# Reading a Helical Repeat Surface, One Mutation at a Time

On one helix of this target sits an arginine with a long, positively charged side chain, flanked by greasy residues and by a glycine where there is almost no side chain at all. A binder that settles here has to satisfy a charge and cover an oily patch at once.

The target is the pentatricopeptide repeat-containing protein At2g20710, mitochondrial-like, from Punica granatum (pomegranate). Proteins of this family are built from repeated pairs of helices.

Target sequence: MDALMQEMKERDCKWDNYTYNTRLNAYTLASDIEGMEKLLWKMEADPSIKMDWNSYVVAANGYLKSGQLEKALATMKKAEKLSNIKNWKRTSEILLTMYGQLGSKDELSQQWNVYKQKGKFDNTTYLAMITSLVRLDDIAGAKKIVEEWECGKIFYDGGIPRFLIGAYCKKGSCDEAEAYVKKTC

The binder is a 68-residue minibinder whose two long helices both lie against the target.

Starting binder sequence: MSLKELLEEWEKDVERIKEEMLSRLQTTLAKIEQFIASGSDDKEAFEYLVDQFINEASQLEDFLKAVQ

Co-folded model of the target and the binder:
């Protein structure tokens, strides 16, 4: 993060030479939510400016970093309407991570089900979902996702079930961890 | 395998995943540096790399908070 900010400063950045999305990112990196929001409103008001998925993801990240969770959630819902399913694995990982950070279990679950229909998830996508559920303290949900992973016959990665075991132990649920250890052994 | 042994393996998994995520961030940053050094004015390519770096950083942050 700091290295990227330094590179932009060293290139003597001029806003006229950057896309609007890059300028939104710059405000977010500088922790200038008021500047980011002013630019966002300008972009939405100007029909010559093409808002896309990235525009709203960048803005939502800015709101999230500033602790404005309601605005971040509303902005992510706008991003969803513009999402292109062509690059659905990357899109799904971004959505799963953002909704986990937003504390939005319902939206997290909705996006999981939407993108599961698009194709087979890989271990990286399963890890992203499990990570978000653990962050939300939804260990039962995370367990269900590990079970889906096992049934999906994806290339085995022992780190997936072990991540869930670690989560049980951090919550002080050692009995559940021991039960899961017996199942995995 | 005991719970203690599985927790030790879990700690190794956590460290491995952190290193993989950091490696991806470093690779994306290197691509940004190469793009800047090239003098290219392809603003959309630069936007893509910056977005990729920010998203990878967000995933690392989320992971670190989950294992905290």
């Amino acid at each position: 993060m700091d290295a990227l900010m330094q590179e932009m400063k060293e290139r003597d950045c001029k806003w006229d030479n950057y896309t609007y999305n890059t300028r939104l990112n710059a405000y977010t990196l500088a922790s200038d939510i008021e500047g980011m929001e002013k630019l966002l409103w300008k972009m939405e008001a100007d029909p010559s400016i093409k808002m896309d998925w990235n525009s709203y993801v960048v803005a939502a990240n800015g709101y999230l970093k500033s602790g404005q969770l309601e605005k971040a959630l509303a902005t992510m819902k706008k991003a969803e309407k513009l999402s292109n399913i062509k690059n659905w694995k990357r899109t799904s990982e971004i959505l799963l991570t953002m909704y986990g950070q937003l504390g939005s279990k319902d939206e997290l679950s909705q996006q999981w089900n939407v993108y599961k229909q698009k194709g087979k998830f890989d271990n990286t996508t399963y890890l992203a979902m499990i990570t978000s559920l653990v962050r939300l303290d939804d260990i039962a949900g995370a367990k269900k996702i590990v079970e889906e992973w096992e049934c999906g016959k994806i290339f085995y990665d022992g780190g997936i079930p072990r991540f869930l075991i670690g989560a049980y132990c951090k919550k002080g649920s050692c009995d559940e961890a021991e039960a899961y250890v017996k199942k995995t052994c | 395998m005991s719970l203690k042994e599985l927790l030790e393996e879990w700690e190794k998994d956590v460290e491995r995943i952190k290193e993989e995520m950091l490696s991806r961030l470093q690779t994306t940053l290197a691509k940004i540096e190469q793009f800047i050094a090239s003098g290219s004015d392809d603003k959309e390519a630069f936007e893509y790399l910056v977005d990729q770096f920010i998203n990878e950083a967000s995933q690392l942050e989320d992971f670190l908070k989950a294992v905290q």

The arginine is the target's R162. In the starting model the binder's D13 forms a salt bridge with it, E9 packs against it, and W10 covers its neighbors F163 and G166. Those three binder residues are on helix 1. Helix 2 runs along other target helices, past N25, N54, R90 and T97.

Structures and outcomes alike are computed by a model, not measured in a lab. Each variant is compared with the template, the best design so far, and replaces it only if computed binding goes up.

## D51L and Q59K

On binder helix 2, D51 hydrogen-bonds to the target's N25 and N54, while Q59 packs on T97. What happens when D51 becomes leucine and Q59 becomes lysine?

Result: computed binding goes up sharply, and both mutations enter the template. L51 gives up the hydrogen bonds and packs on N54, V57 and I94 instead. K59 forms a salt bridge with the target's E93. Leucine plausibly suits the greasy V57 and I94, and lysine the acidic E93, but the two arrive together, so the gain cannot be divided between them.

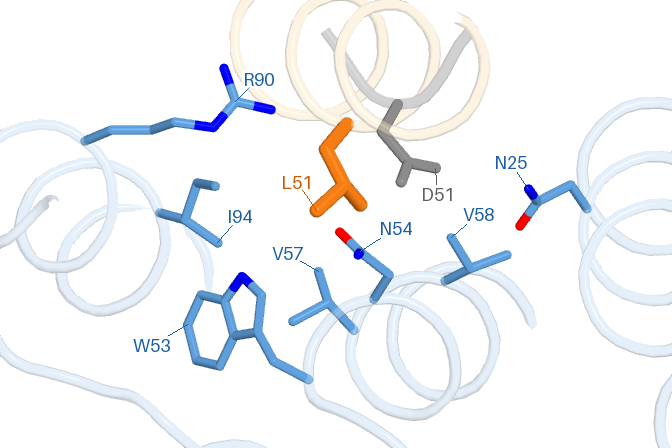
Close-up of D51L, with the old side chain in gray, the new one in orange and target residues N25, W53, N54, V57, V58, R90 and I94 in blue. These views use one predicted model apiece and draw its polar contacts as dashes; a bond that most other predictions lack is treated as absent in the text.

## R16H and I54Y

The binder's R16, on helix 1, holds a salt bridge with the target's D157. I54, on helix 2, packs on N61. Can histidine and tyrosine take over these two places?

Result: the predicted effect is strongly negative, and the template stays as it is. The model doesn't place either new side chain with confidence, so there are no new contacts to interpret. Losing the firm positive charge opposite D157 may contribute, but this variant cannot separate that from the change at position 54.

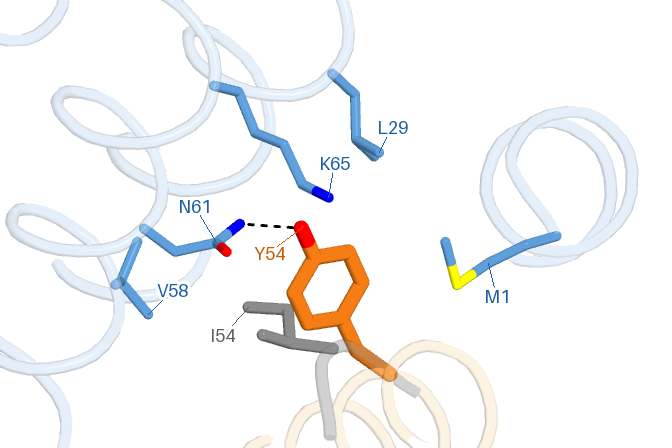
Close-up of I54Y, with target residues M1, L29, V58, N61 and K65.

## F46Y

F46, on binder helix 2, packs on the target's M8, with Y18, T22 and N25 nearby. What does adding a hydroxyl group to this ring do?

Result: computed binding goes up, and Y46 joins the template. The local contacts don't explain why: the packing on M8 disappears, and Y46 makes only light contact with T22. On helix 1, L6 gains packing on I165, and W10 trades G166 for G159. Tyrosine's polarity may sit more easily near T22, but that is a tentative reading.

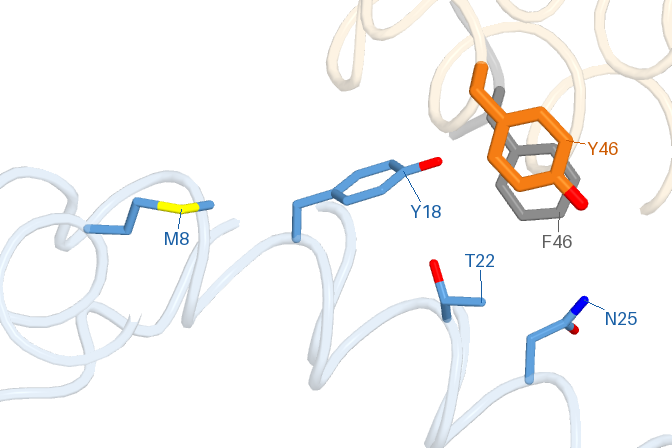
Close-up of F46Y, with target residues M8, Y18, T22 and N25.

## R16F

In the template, the binder's R16 still pairs with the target's D157. What if a phenylalanine stands there, large but uncharged?

Result: down goes computed binding, by a large margin, so R16 stays. The salt bridge is lost, and F16 finds no lasting contact of its own. Nearby, W10 and D13 both lose their packing on G159. The likely reason is that a neutral ring cannot answer the negative charge of D157.

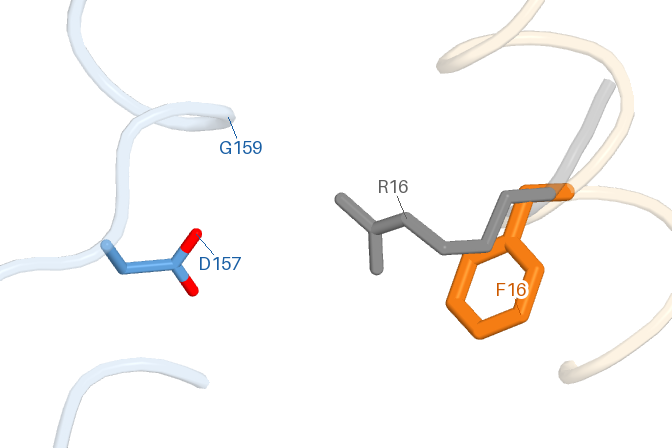
Close-up of R16F, with target residues D157 and G159.

## L7Y

L7, on binder helix 1, packs on the target's I165 and C169. Would a tyrosine, larger and more polar, cover this spot better?

Result: the predicted effect is negative, though not among the most severe, and L7 is kept. Y7 leaves both I165 and C169 and only grazes K170. Its neighbors shift too: L3 loses C169, and L6 loses R162. Tyrosine is probably too bulky or too polar for a place where leucine fits.

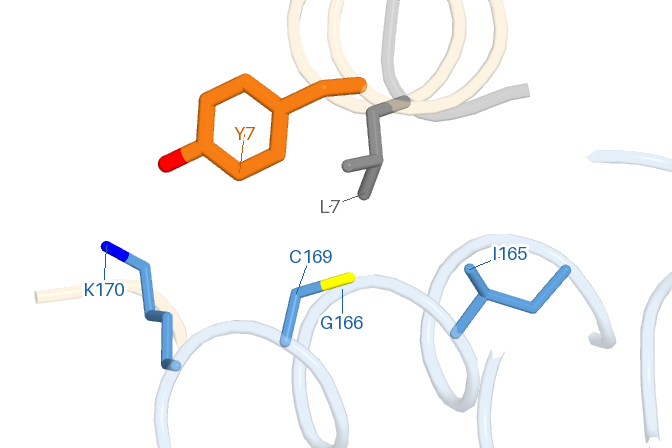
Close-up of L7Y, with target residues I165, G166, C169 and K170.

## W10D

The binder's W10 packs on the target's G159, R162 and F163. Could an aspartate, with a negative charge to offer R162, do the job instead?

Result: computed binding drops steeply, and W10 remains in the template. D10 does pack on R162, and its side chain hydrogen-bonds to the backbone of F163. Yet the packing on G159 and on F163 is gone, and L6 loses I165. A small charged group presumably cannot replace the broad aromatic surface of tryptophan.

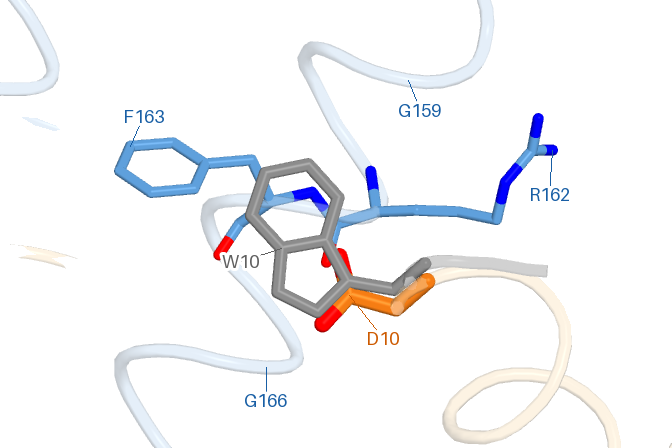
Close-up of W10D, with target residues G159, R162, F163 and G166.

## E47L and E61Y

Two glutamates on binder helix 2 change together. E47 hydrogen-bonds to the target's N21 and N54 but lies close to the like-charged D52. E61 hydrogen-bonds to Q101. Does trading them for leucine and tyrosine help?

Result: strongly negative is the predicted effect, and neither mutation is kept. L47 still packs on N21 and N54, but without hydrogen bonds. Y61 touches Q101 only lightly. Removing polar partners from polar target residues is a plausible cause, though which mutation does more harm remains open.

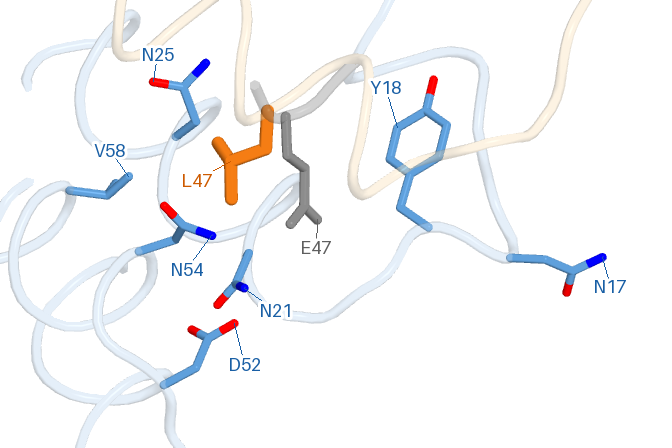
Close-up of E47L, with target residues N17, Y18, N21, N25, D52, N54 and V58.

## L6D

L6, on binder helix 1, packs on the target's R162, I165 and V181. What does an aspartate do in its place?

Result: computed binding falls heavily, and the leucine stays. D6 remains against I165 and V181 but no longer packs on R162, and no salt bridge with that arginine appears. The probable problem is a charged group pressed against two greasy side chains.

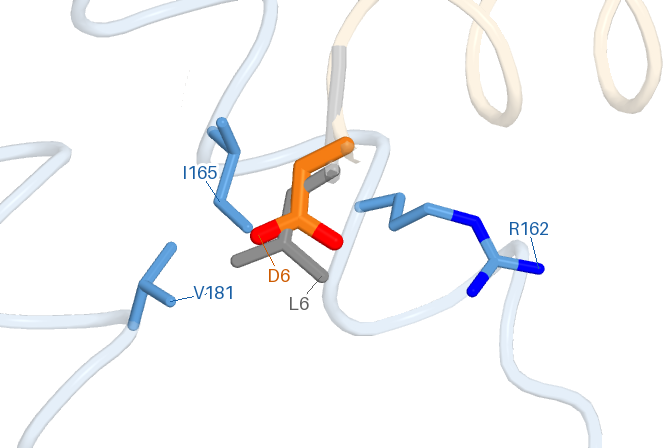
Close-up of L6D, with target residues R162, I165 and V181.

## Q52E

Q52, on binder helix 2, only brushes the target's R90. The mutation to glutamate keeps nearly the same size and adds a negative charge. Does that matter?

Result: the predicted effect is positive, and E52 enters the template. Its own contact looks unchanged, still a light touch on R90. Around it, L51 gains W53, I54 gains V58 and N55 gains R90, while N55, S58 and D62 lose hydrogen bonds. A negative charge near a positive one is a reasonable explanation, although no salt bridge is modelled.

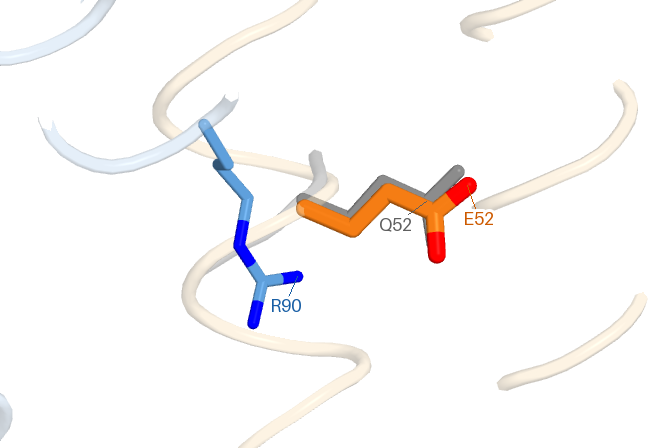
Close-up of Q52E, with target residue R90.

## Y48E

The binder's Y48 packs on the target's R90, and its backbone hydrogen-bonds to the same residue. Is a glutamate a better partner for that arginine?

Result: computed binding holds about level, so the template keeps Y48. E48 retains the backbone hydrogen bond and adds a salt bridge with R90, but the tyrosine's packing goes. The new charge pairing may simply offset the lost aromatic contact.

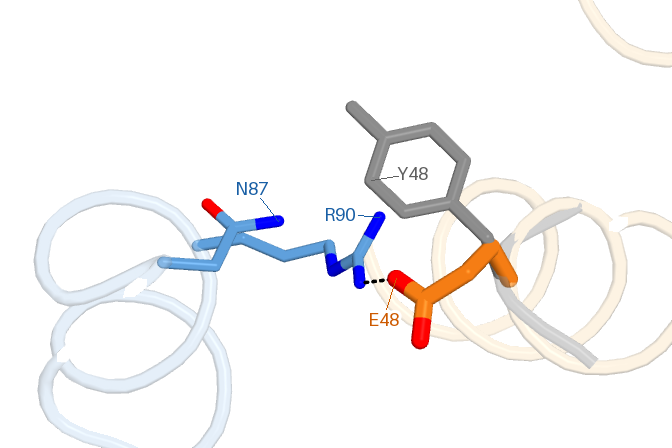
Close-up of Y48E, with target residues N87 and R90.

## L51Y

L51 now packs on the target's W53, N54 and V57. Can a tyrosine make more of this patch?

Result: computed binding goes down by a wide margin, and L51 stays. Y51 still reaches W53 and V57 and adds I94, but it leaves N54. Nearby, E47 loses its hydrogen bond to N54, Y48 loses its backbone hydrogen bond to R90, and I54 loses V58. The larger side chain may be pushing its neighbors out of place.

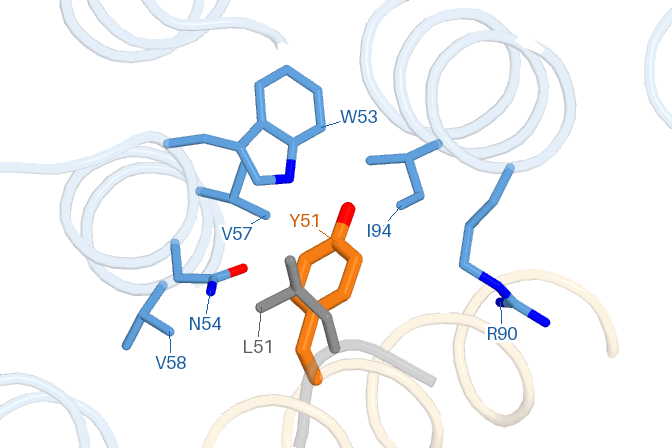
Close-up of L51Y, with target residues W53, N54, V57, V58, R90 and I94.

## R16T

R16 comes up again, still in its salt bridge with the target's D157. How does a small, polar but uncharged threonine fare?

Result: the predicted effect is negative, and large, so the arginine is retained. T16 makes no steady contact with the target, and both W10 and D13 lose G159. Threonine is likely too short, and it has no charge to pair with D157.

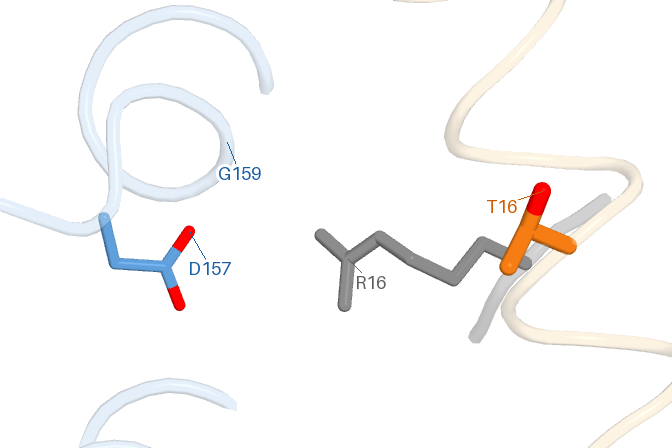
Close-up of R16T, with target residues D157 and G159.

## F63W

F63, on binder helix 2, packs on the target's F163. Does a wider aromatic ring system bring more?

Result: there is essentially no change in computed binding, and F63 stays. W63 keeps F163 and adds L127. Since both side chains are aromatic, either may serve here; the extra contact brings no clear gain.

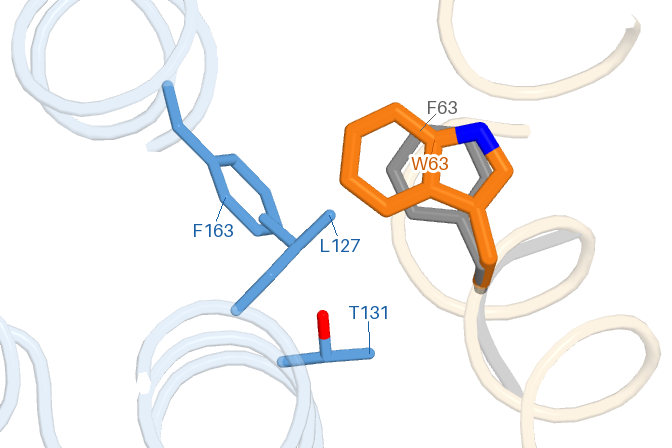
Close-up of F63W, with target residues L127, T131 and F163.

## I36V

I36, near the end of binder helix 1, packs on the target's E7 and R11. What does trimming it to valine change?

Result: computed binding is about the same, and the template stands. V36 packs on the same two residues, and its backbone gains a hydrogen bond to R11. The two side chains are similar in size and greasiness, which probably explains the small difference.

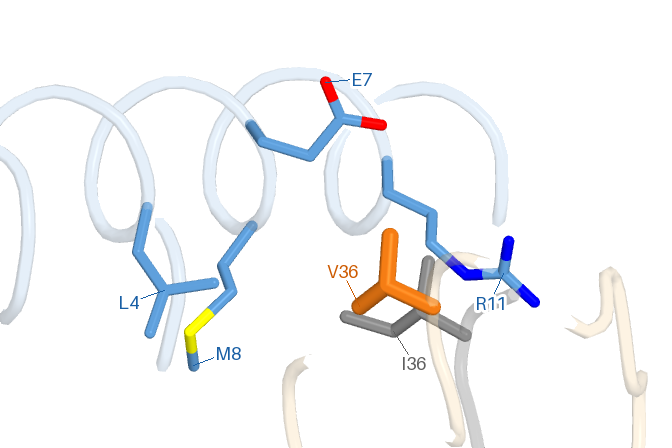
Close-up of I36V, with target residues L4, E7, M8 and R11.

## E61D

In the current template, the binder's E61 forms a salt bridge with the target's K65. Does aspartate, one carbon shorter, serve as well?

Result: the predicted effect is close to neutral, and E61 is kept. D61 loses the salt bridge and merely grazes Q101. The shorter side chain may not reach K65, yet little is lost, so this pairing seems to contribute modestly.

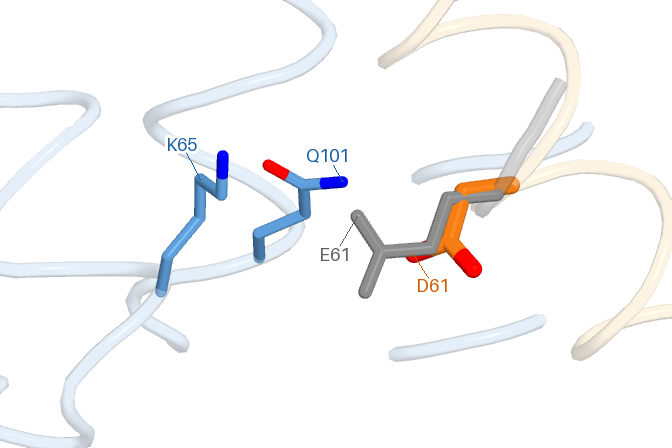
Close-up of E61D, with target residues K65 and Q101.

## The final template

The best design carries D51L, Q59K, F46Y and Q52E, and its computed binding is far above that of the starting design.

Final binder sequence: MSLKELLEEWEKDVERIKEEMLSRLQTTLAKIEQFIASGSDDKEAYEYLVLEFINEASKLEDFLKAVQ

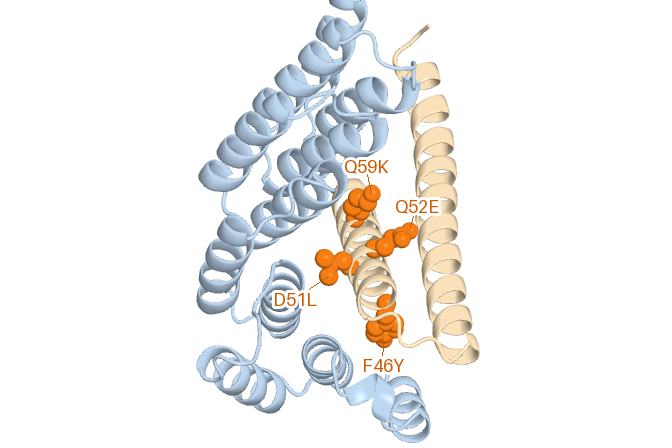
The whole final complex, with the target in pale blue, the binder in pale orange and the side chains that differ from the start as orange spheres.

## What this target wants from a binder

The predictions favor a helix 1 that is greasy at positions 6 and 7, aromatic at 10 and positively charged at 16. Leucines at 6 and 7 cover I165, and W10 lies over G159, R162 and F163. Aspartate at 6 or 10 is best avoided, even with R162 so near, and so is tyrosine at 7. At 16, arginine faces D157; phenylalanine and threonine each fail alone, and histidine fails alongside I54Y.

On helix 2, position 51 favors leucine against W53, N54 and V57. Tyrosine there does badly, and aspartate gives way to leucine only in company with Q59K, so the value of K59 opposite E93 is likely but unproven. Near R90, glutamate is preferred over glutamine at 52, while tyrosine and glutamate do equally well at 48. Tyrosine edges out phenylalanine at 46, for reasons the contacts leave unclear.

Some positions are forgiving: 63 accepts phenylalanine or tryptophan, 36 isoleucine or valine, and 61 glutamate or aspartate. Changing E47 to leucine together with E61 to tyrosine is a combination to avoid, with the blame unassigned, and the effect of tyrosine at 54 is equally unresolved.

The broader lesson is to match each patch in kind: greasy side chains on greasy ground, opposite charges where the target is charged, and no added bulk where a leucine already fits.